Engineer: The target is the FAD assembly factor SdhE: MVEQTELNRLFWHSRRGMLELDVLLVPFTQEVYPTLNETDRELYVRLLSCEDQDMFGWFMERTESEDPELQRMVRIILDRVQPK

The starting antibody Fv is: VH: QVQLVQSGAEVKKPGASVKVSCKASGYTDKLQVTNWMRQAPGQGLEWMGWILELARLPKYADKFQGRVTFTLDTSISTAYMELSRLRSDDTAVYYCARLESAPEGRDYWGQGTLVTVSS VL: DVVMTQSPLSLPVTLGQPASISCRSSQSLEYRNGDYLLHWYLQKPGQSPQLLIYKASNRASGVPDRFSGSGSGTDFTLKISRVEAEDVGVYYCMQYNDQSTTFGQGTKLEIK

Co-folded model of the target and the binder:
């Protein structure tokens, strides 16, 4: 169970002010994060602590995170929205 | 250098549909948000919606819901806006834009497509 | 939706004089780290809009330093220190979020 206070805090952190990131992260925070297991919830919180430029490069698929767990979360987010 | 080039002006009768294209040239990334705006003669800018190219996921402004469709043909780097059941008050210049707040402060706008709806 | 209200809507200015345009939003535009996601555009006659100021106070690439932006919360101002003939056009404030993009009504700047 994810508390509303936690969701409100993560909503604040997922609004980056870059439209490309915001349209990916905000819906993920609101719609997917509550359904994640504890390990993936902690991983998403770690992803939100990353720099906008790093995340932009990862989501644009121009770079990859050197941390395989962060790269796994990036893939989870992209797989939700990309056509197969 | 990224450029957005739109299709040419169109004259339509009420009740018809119009499809405006927006072709990106230069280096374009897969994860882009293409916005569509219009501007009636002598009026301000009006947002119609956007499409997230990565997901082919449109969002439409409430005013246009049910009449507008955004699509993509990624093989030719082109976005489309189709507006149906045209009325005379749909006469406007239609713009595509990428409103990316990149650190360098750059946006990209198409040149605009005049659509005239008259009987 | 966030409503953006500009004033004045018409701004005749003598060449070489300063100009000031106000924009008010219906809700705070503050984001993380104290950023304000309020942007200014100029649409010159016969042209597409072009970005002037992003995040309230940052000049876009190639924009002369006579343009400046300021403000916080819901109240923002664009200033032109000395108006030149090439500054004629319609100025828009704009915001976007994950739900929508909204523009002010526009301010038409003319040389009198």
């Amino acid at each position: 169970m994810v508390e509303q206070t936690e969701l409100n805090r993560l909503f604040w952190h997922s609004r980056r002010g870059m439209l490309e990131l915001d349209v990916l992260l905000v819906p993920f925070t609101q719609e997917v994060y509550p359904t994640l297991n504890e390990t993936d919830r902690e991983l998403y919180v770690r992803l939100l602590s990353c720099e906008d430029q790093d995340m932009f490069g990862w989501f644009m698929e121009r770079t990859e995170s050197e941390d395989p767990e962060l790269q796994r979360m990036v893939r989870i987010i992209l797989d939700r929205v990309q056509p197969k | 250098q990224v450029q957005l080039v739109q299709s040419g002006a169109e004259v339509k009768k009420p009740g018809a549909s119009v499809k405006v294209s927006c072709k990106a040239s230069g280096y374009t990334d897969k994860l882009q948000v293409t916005n569509w705006m219009r501007q009636a003669p002598g009026q301000g800018l009006e947002w119609m919606g956007w499409i997230l190219e990565l997901a082919r996921l449109p969002k439409y402004a409430d005013k246009f819901q049910g009449r507008v469709t955004f699509t993509l043909d990624t093989s030719i780097s082109t976005a489309y806006m189709e507006l149906s059941r045209l009325r005379s008050d749909d006469t406007a210049v239609y713009y595509c834009a990428r409103l990316e707040s990149a650190p360098e402060g750059r946006d990209y706008w198409g040149q605009g497509t005049l659509v005239t709806v008259s009987s | 939706d966030v409503v953006m209200t500009q004033s004045p809507l018409s701004l005749p200015v003598t060449l070489g004089q300063p100009a000031s345009i106000s924009c008010r939003s219906s809700q705070s535009l503050e984001y993380r780290n104290g950023d304000y996601l309020l942007h200014w555009y100029l649409q010159k006659p016969g042209q597409s809009p072009q970005l002037l100021i992003y995040k309230a106070s940052n000049r876009a690439s190639g924009v002369p330093d006579r343009f400046s932006g300021s403000g916080s919360g819901t109240d923002f101002t664009l200033k032109i220190s000395r108006v030149e003939a090439e500054d004629v056009g319609v100025y828009y404030c704009m915001q976007y979020n994950d739900q929508s993009t909204t523009f002010g009504q526009g301010t038409k700047l003319e040389i009198k």

Where do they meet?

Analyst: Numbering is sequential along each chain; binder residues are marked VH or VL, and unmarked residues are SdhE's. VL covers the R15–G17 loop, while VH lies against helical L19, E20, V23 and L24, reaching M60, V81 and Q82. All structures and outcomes here are computed predictions, plausible but unverified.

Engineer: Is VL Y31→A with VL R32→T a favourable change?

Analyst: No, it is predicted to be unfavourable. In the template, our running best, VL Y31 rests on R15 and G17, and VL R32 forms a salt bridge with D52. Smaller side chains may give up that support, but the mutant cannot be placed reliably.

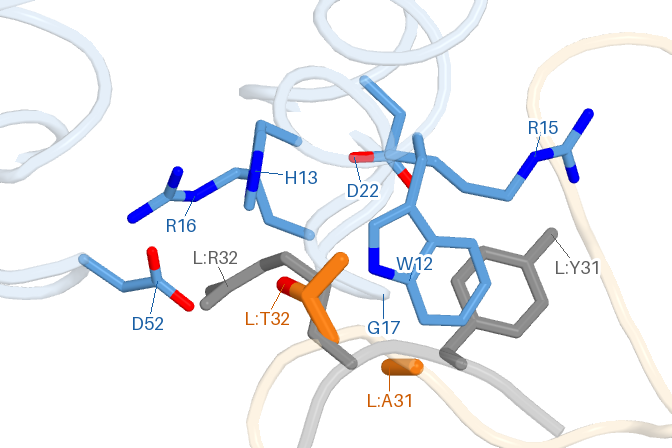
VL Y31→A and VL R32→T near R15, R16, G17 and D52, with old side chains gray, new ones orange and target residues blue. The close-ups each come from a single predicted structure, whose polar contacts are dashed; only those that persist from model to model count as bonds in the text.

Engineer: Do VL L37→N and VL Y96→L make a better binder?

Analyst: No, it is predicted to be much the same. VL N37 only grazes G17, where leucine packed, while VL L96 keeps the contact with L19, which apparently needs no aromatic ring.

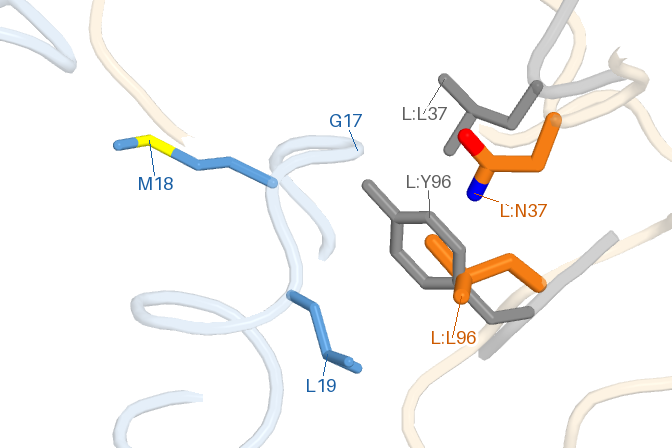
VL L37→N and VL Y96→L beside G17, M18 and L19.

Engineer: Is VL R32→S with VL L37→N favourable or unfavourable?

Analyst: Neither; it looks neutral in the model. VL S32 sits against W12 and H13 without the D52 salt bridge, and VL N37 leaves G17. A new bridge from VL D98 to R15 may compensate.

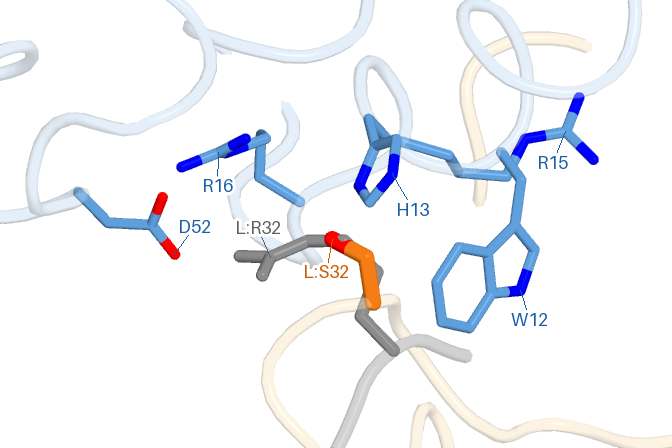
VL R32→S among W12, H13, R16 and D52.

Engineer: Which way does binding move with VH V33→I and VL N97→I?

Analyst: Upward, by prediction, and both edits join the template. One carbon larger, VH I33 keeps L19 and E20 and also reaches V23. VL I97 brushes R15 instead of L19. Fuller packing on the helix may help, as may new hydrogen bonds from VL E30 to R15 and VL K55 to G17, although the D52 bridge is lost.

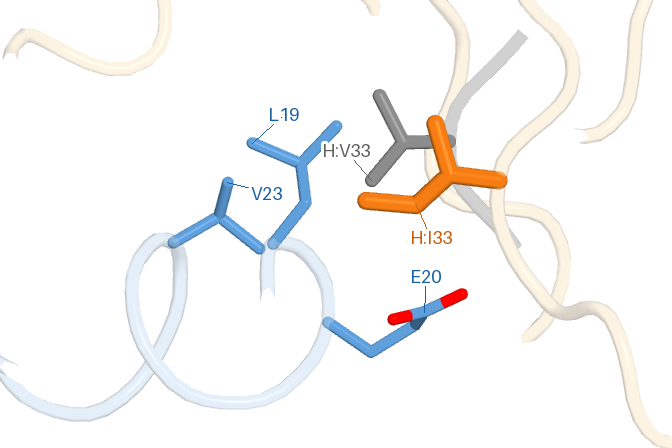
VH V33→I with L19, E20 and V23.

Engineer: Do VH L31→M, VH L52→F, VH P103→M and VL Y96→F strengthen binding?

Analyst: Yes, predicted binding strengthens, and all four carry forward. Where leucine only skimmed E20, VH M31 spreads over E20, L24, F56, F59 and M60. VH F52 adds E20 and L24 to its V23 contact, and VH M103 finds M18, while VL F96 leaves L19. Wider hydrophobic coverage is a plausible cause, with no single edit isolated.

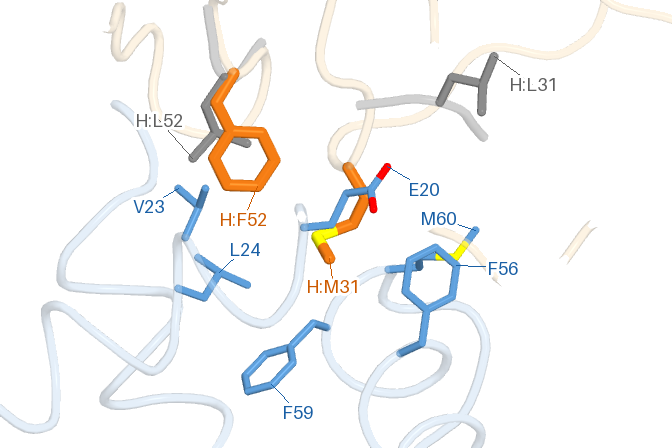
VH L31→M and VH L52→F near E20, V23, L24, F56 and M60, with the old binder laid onto the new pose.

Engineer: Would VH L54→F, VH A102→V, VL Y31→N and VL L37→D be favourable?

Analyst: No, the prediction is unfavourable. VH F54 keeps L78 and Q82 but loses leucine's contacts with L24 and V81, suggesting that a flat ring fits less well. VL N31 loses R15, and neither VH V102 nor VL D37 holds a steady contact.

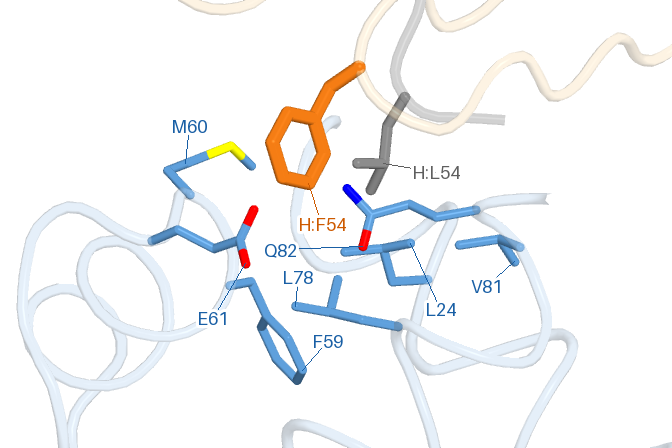
VH L54→F amid L24, L78, V81 and Q82.

Engineer: Do VL K55→E and VL I97→E improve the binder?

Analyst: No, it is predicted to be far worse. VL E97 gains a salt bridge with R15, but VL E55 loses lysine's hydrogen bond to the G17 backbone, and the VL E30 bond to R15 goes too. Glutamate cannot replace lysine as a donor, so this basic loop may need specific hydrogen bonds more than extra negative charge.

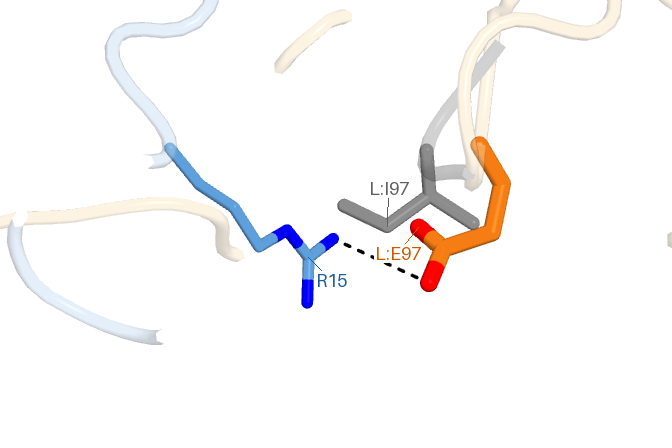
VL I97→E beside R15.

Engineer: Are VH L54→A, VH S101→P, VH M103→L and VL I97→F favourable or unfavourable?

Analyst: Unfavourable, as modelled. VH A54 is too short to keep leucine's packing on L24 and L78, and VH P101 loses M18. Those losses may outweigh VH L103 adding Q53 and F56. VL F97 simply keeps the contact with R15.

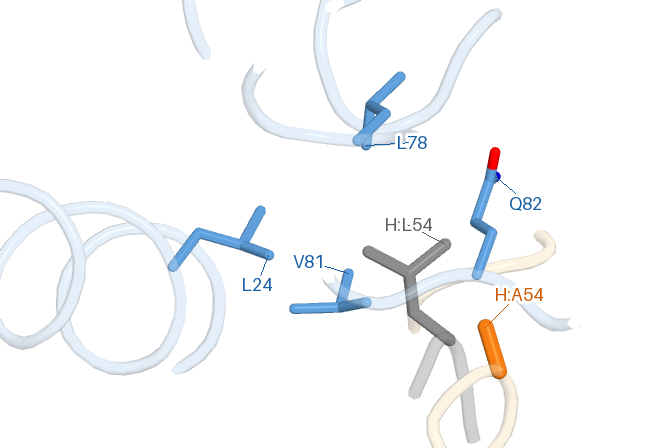
VH L54→A with L24, L78, V81 and Q82.

Engineer: In which direction do VH F52→M, VL R32→S, VL D35→N and VL Q99→V shift binding?

Analyst: Downward, in the prediction. VH M52 retains only V23, giving up E20 and L24, and VL S32 loses R16 and the D52 bridge, which the template has regained. VL V99 adds V23, while VL position 35 has no steady contact either way. Losing the ring's broad face on the helix plausibly contributes.

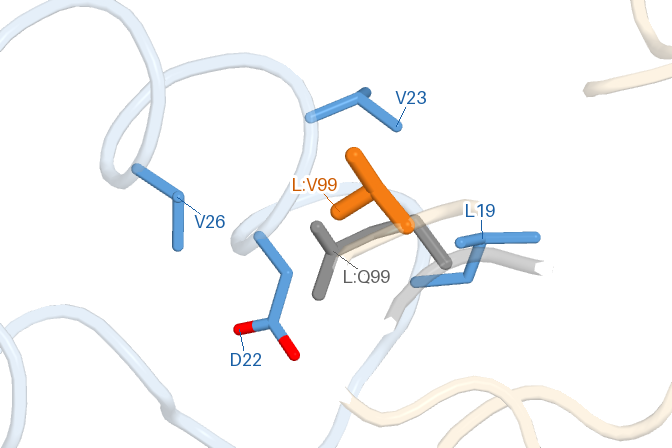
VL Q99→V near L19, D22, V23 and V26.

Engineer: Does VH K30→N with VH S101→P strengthen binding?

Analyst: No, computed binding gets much weaker. Short, neutral VH N30 cannot keep lysine's salt bridge with E61, and VH P101 again loses M18. Proline also restricts the backbone and might reshape CDR-H3, but the two effects cannot be separated.

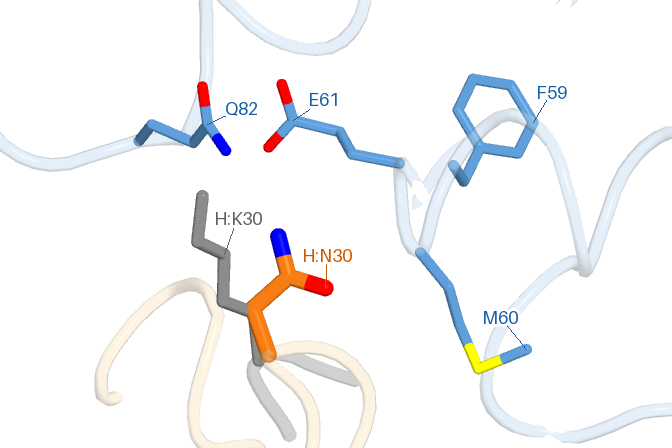
VH K30→N near M60, E61 and Q82.

Engineer: Is VH S101→P with VL R32→S a favourable change?

Analyst: No, it is predicted to be strongly unfavourable. The original residues touch M18, R16 and D52; the mutant has no dependable pose to compare. VL R32→S was tolerated on an earlier template, which casts more suspicion on the proline.

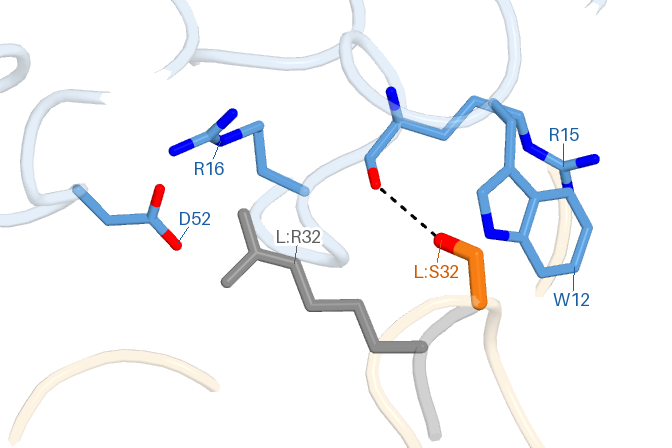
VL R32→S with W12, R15, R16 and D52.

Engineer: Do VH D29→F, VH I33→V, VH R56→D and VL E30→L make a better binder?

Analyst: No, a far worse one in the model. In the template, VH D29 pairs with R62, VH I33 covers L19 and E20, VH R56 rests on P83, and VL E30 has a backbone hydrogen bond with R15. The mutant's placement is too uncertain to show which changes matter.

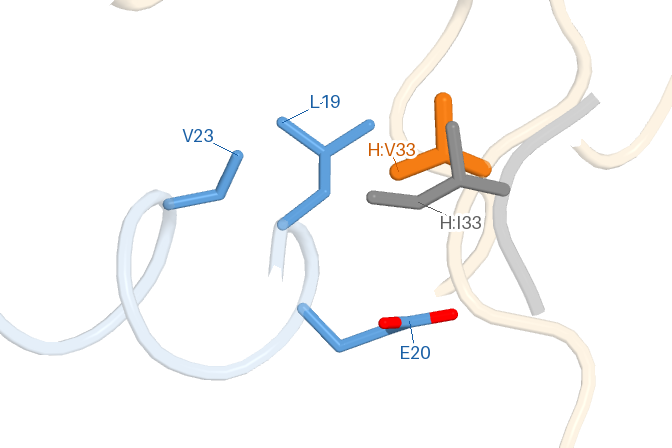
VH I33→V near L19, E20 and V23, with the mutant laid onto the template's pose.

Engineer: Is VH D29→H with VL R32→V favourable or unfavourable?

Analyst: Neither; the prediction is about level, so the template stays. Salt bridges to R62 and D52 disappear, but VH H29 lies against F56 and M60, and VL V32 against W12 and R15. Packing may offset the lost charge pairs.

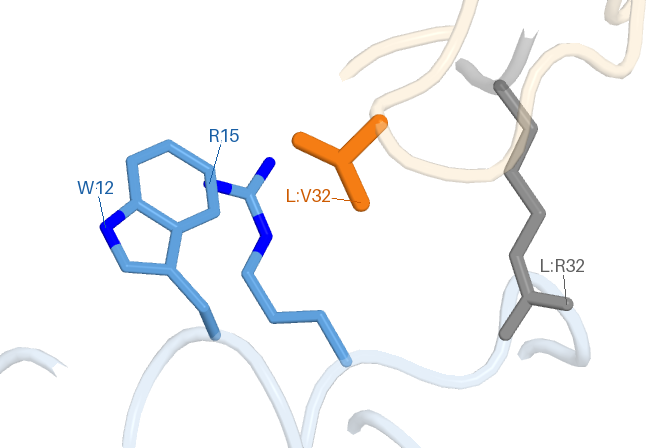
VL R32→V beside W12 and R15, with the old binder laid onto the new pose.

Engineer: Which way does binding go with VH M31→L and VH A55→T?

Analyst: Sharply upward, by prediction, and this becomes the template. The restored VH L31 touches just M60 and E61, while VH T55 meets V81 as alanine did. That hardly explains the gain, but neighbours may: VH Q32 now reaches F56, VH F52 reaches M60, and VH I33 gains a backbone hydrogen bond with E20. The VH K30 bridge to E61 is lost.

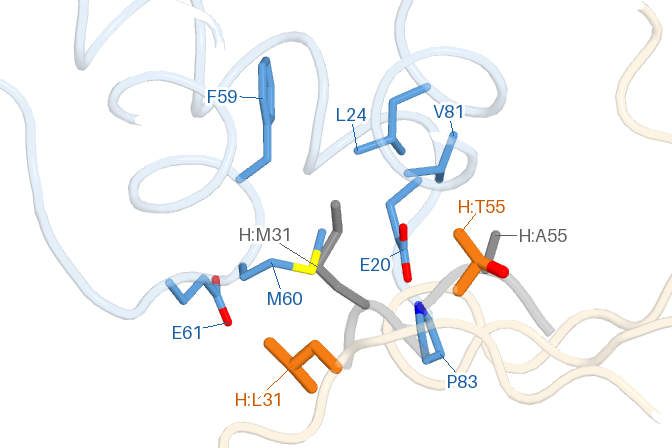
VH M31→L and VH A55→T among L24, M60, E61 and V81.

Engineer: Do VH Q32→R, VH T55→V, VH M103→P and VL Q99→V strengthen binding?

Analyst: No, modelled binding weakens. VH R32 gains a salt bridge with E20, and both valines keep their predecessors' contacts. However, VH P103 gives up most of methionine's packing on M18, Q53 and F56, and VL Y31 loses a backbone hydrogen bond with R15. These losses may outweigh the bridge.

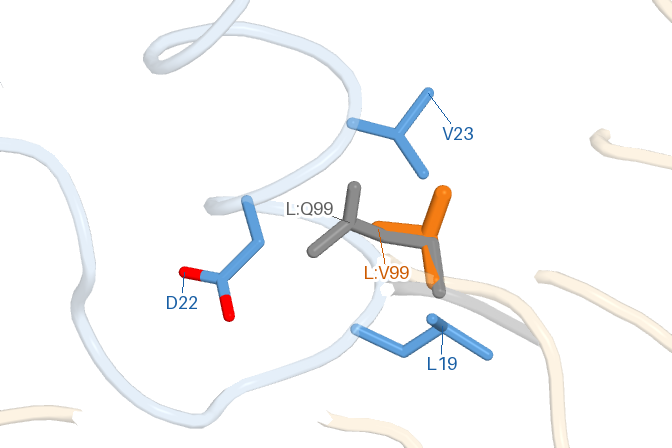
VL Q99→V beside L19, D22 and V23.

Engineer: Which design comes out best overall?

Analyst: The one carrying VH V33→I, VH L52→F, VH A55→T, VH P103→M, VL Y96→F and VL N97→I. It is predicted to be far better than the start, with a confidently modelled interface: VH: QVQLVQSGAEVKKPGASVKVSCKASGYTDKLQITNWMRQAPGQGLEWMGWIFELTRLPKYADKFQGRVTFTLDTSISTAYMELSRLRSDDTAVYYCARLESAMEGRDYWGQGTLVTVSS VL: DVVMTQSPLSLPVTLGQPASISCRSSQSLEYRNGDYLLHWYLQKPGQSPQLLIYKASNRASGVPDRFSGSGSGTDFTLKISRVEAEDVGVYYCMQFIDQSTTFGQGTKLEIK

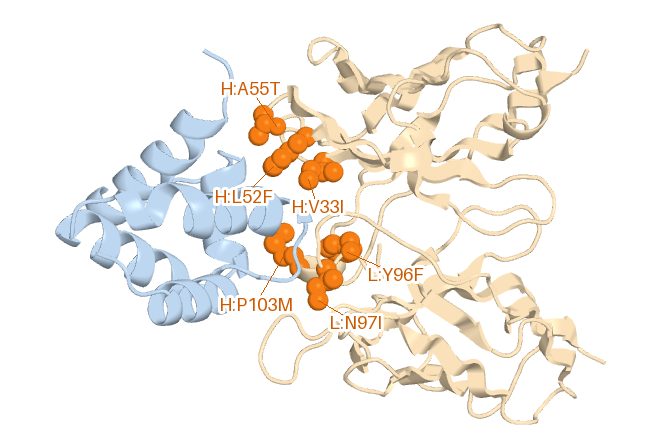
The final complex, with SdhE pale blue, the binder pale orange and side chains that differ from the start as orange spheres.

Engineer: What does this target want from a binder?

Analyst: The predictions favour well-fitted hydrophobic side chains: isoleucine at VH 33 on L19 and E20, phenylalanine at VH 52 across V23, L24 and M60, leucine at VH 54 against L24 and L78, and methionine at VH 103 over M18 and F56. They also favour VH L31 paired with VH T55. At the R15–G17 loop, they favour keeping aromatic VL Y31, basic VL K55 and the backbone hydrogen bonds with R15, whereas VL 32, 37 and 96 appear more tolerant.

Since the edits come in groups, each preference is an inference. The predictions argue against proline at VH 101 or 103, alanine or phenylalanine at VH 54, valine at VL 99, and gaining salt bridges at the expense of packing or backbone hydrogen bonds.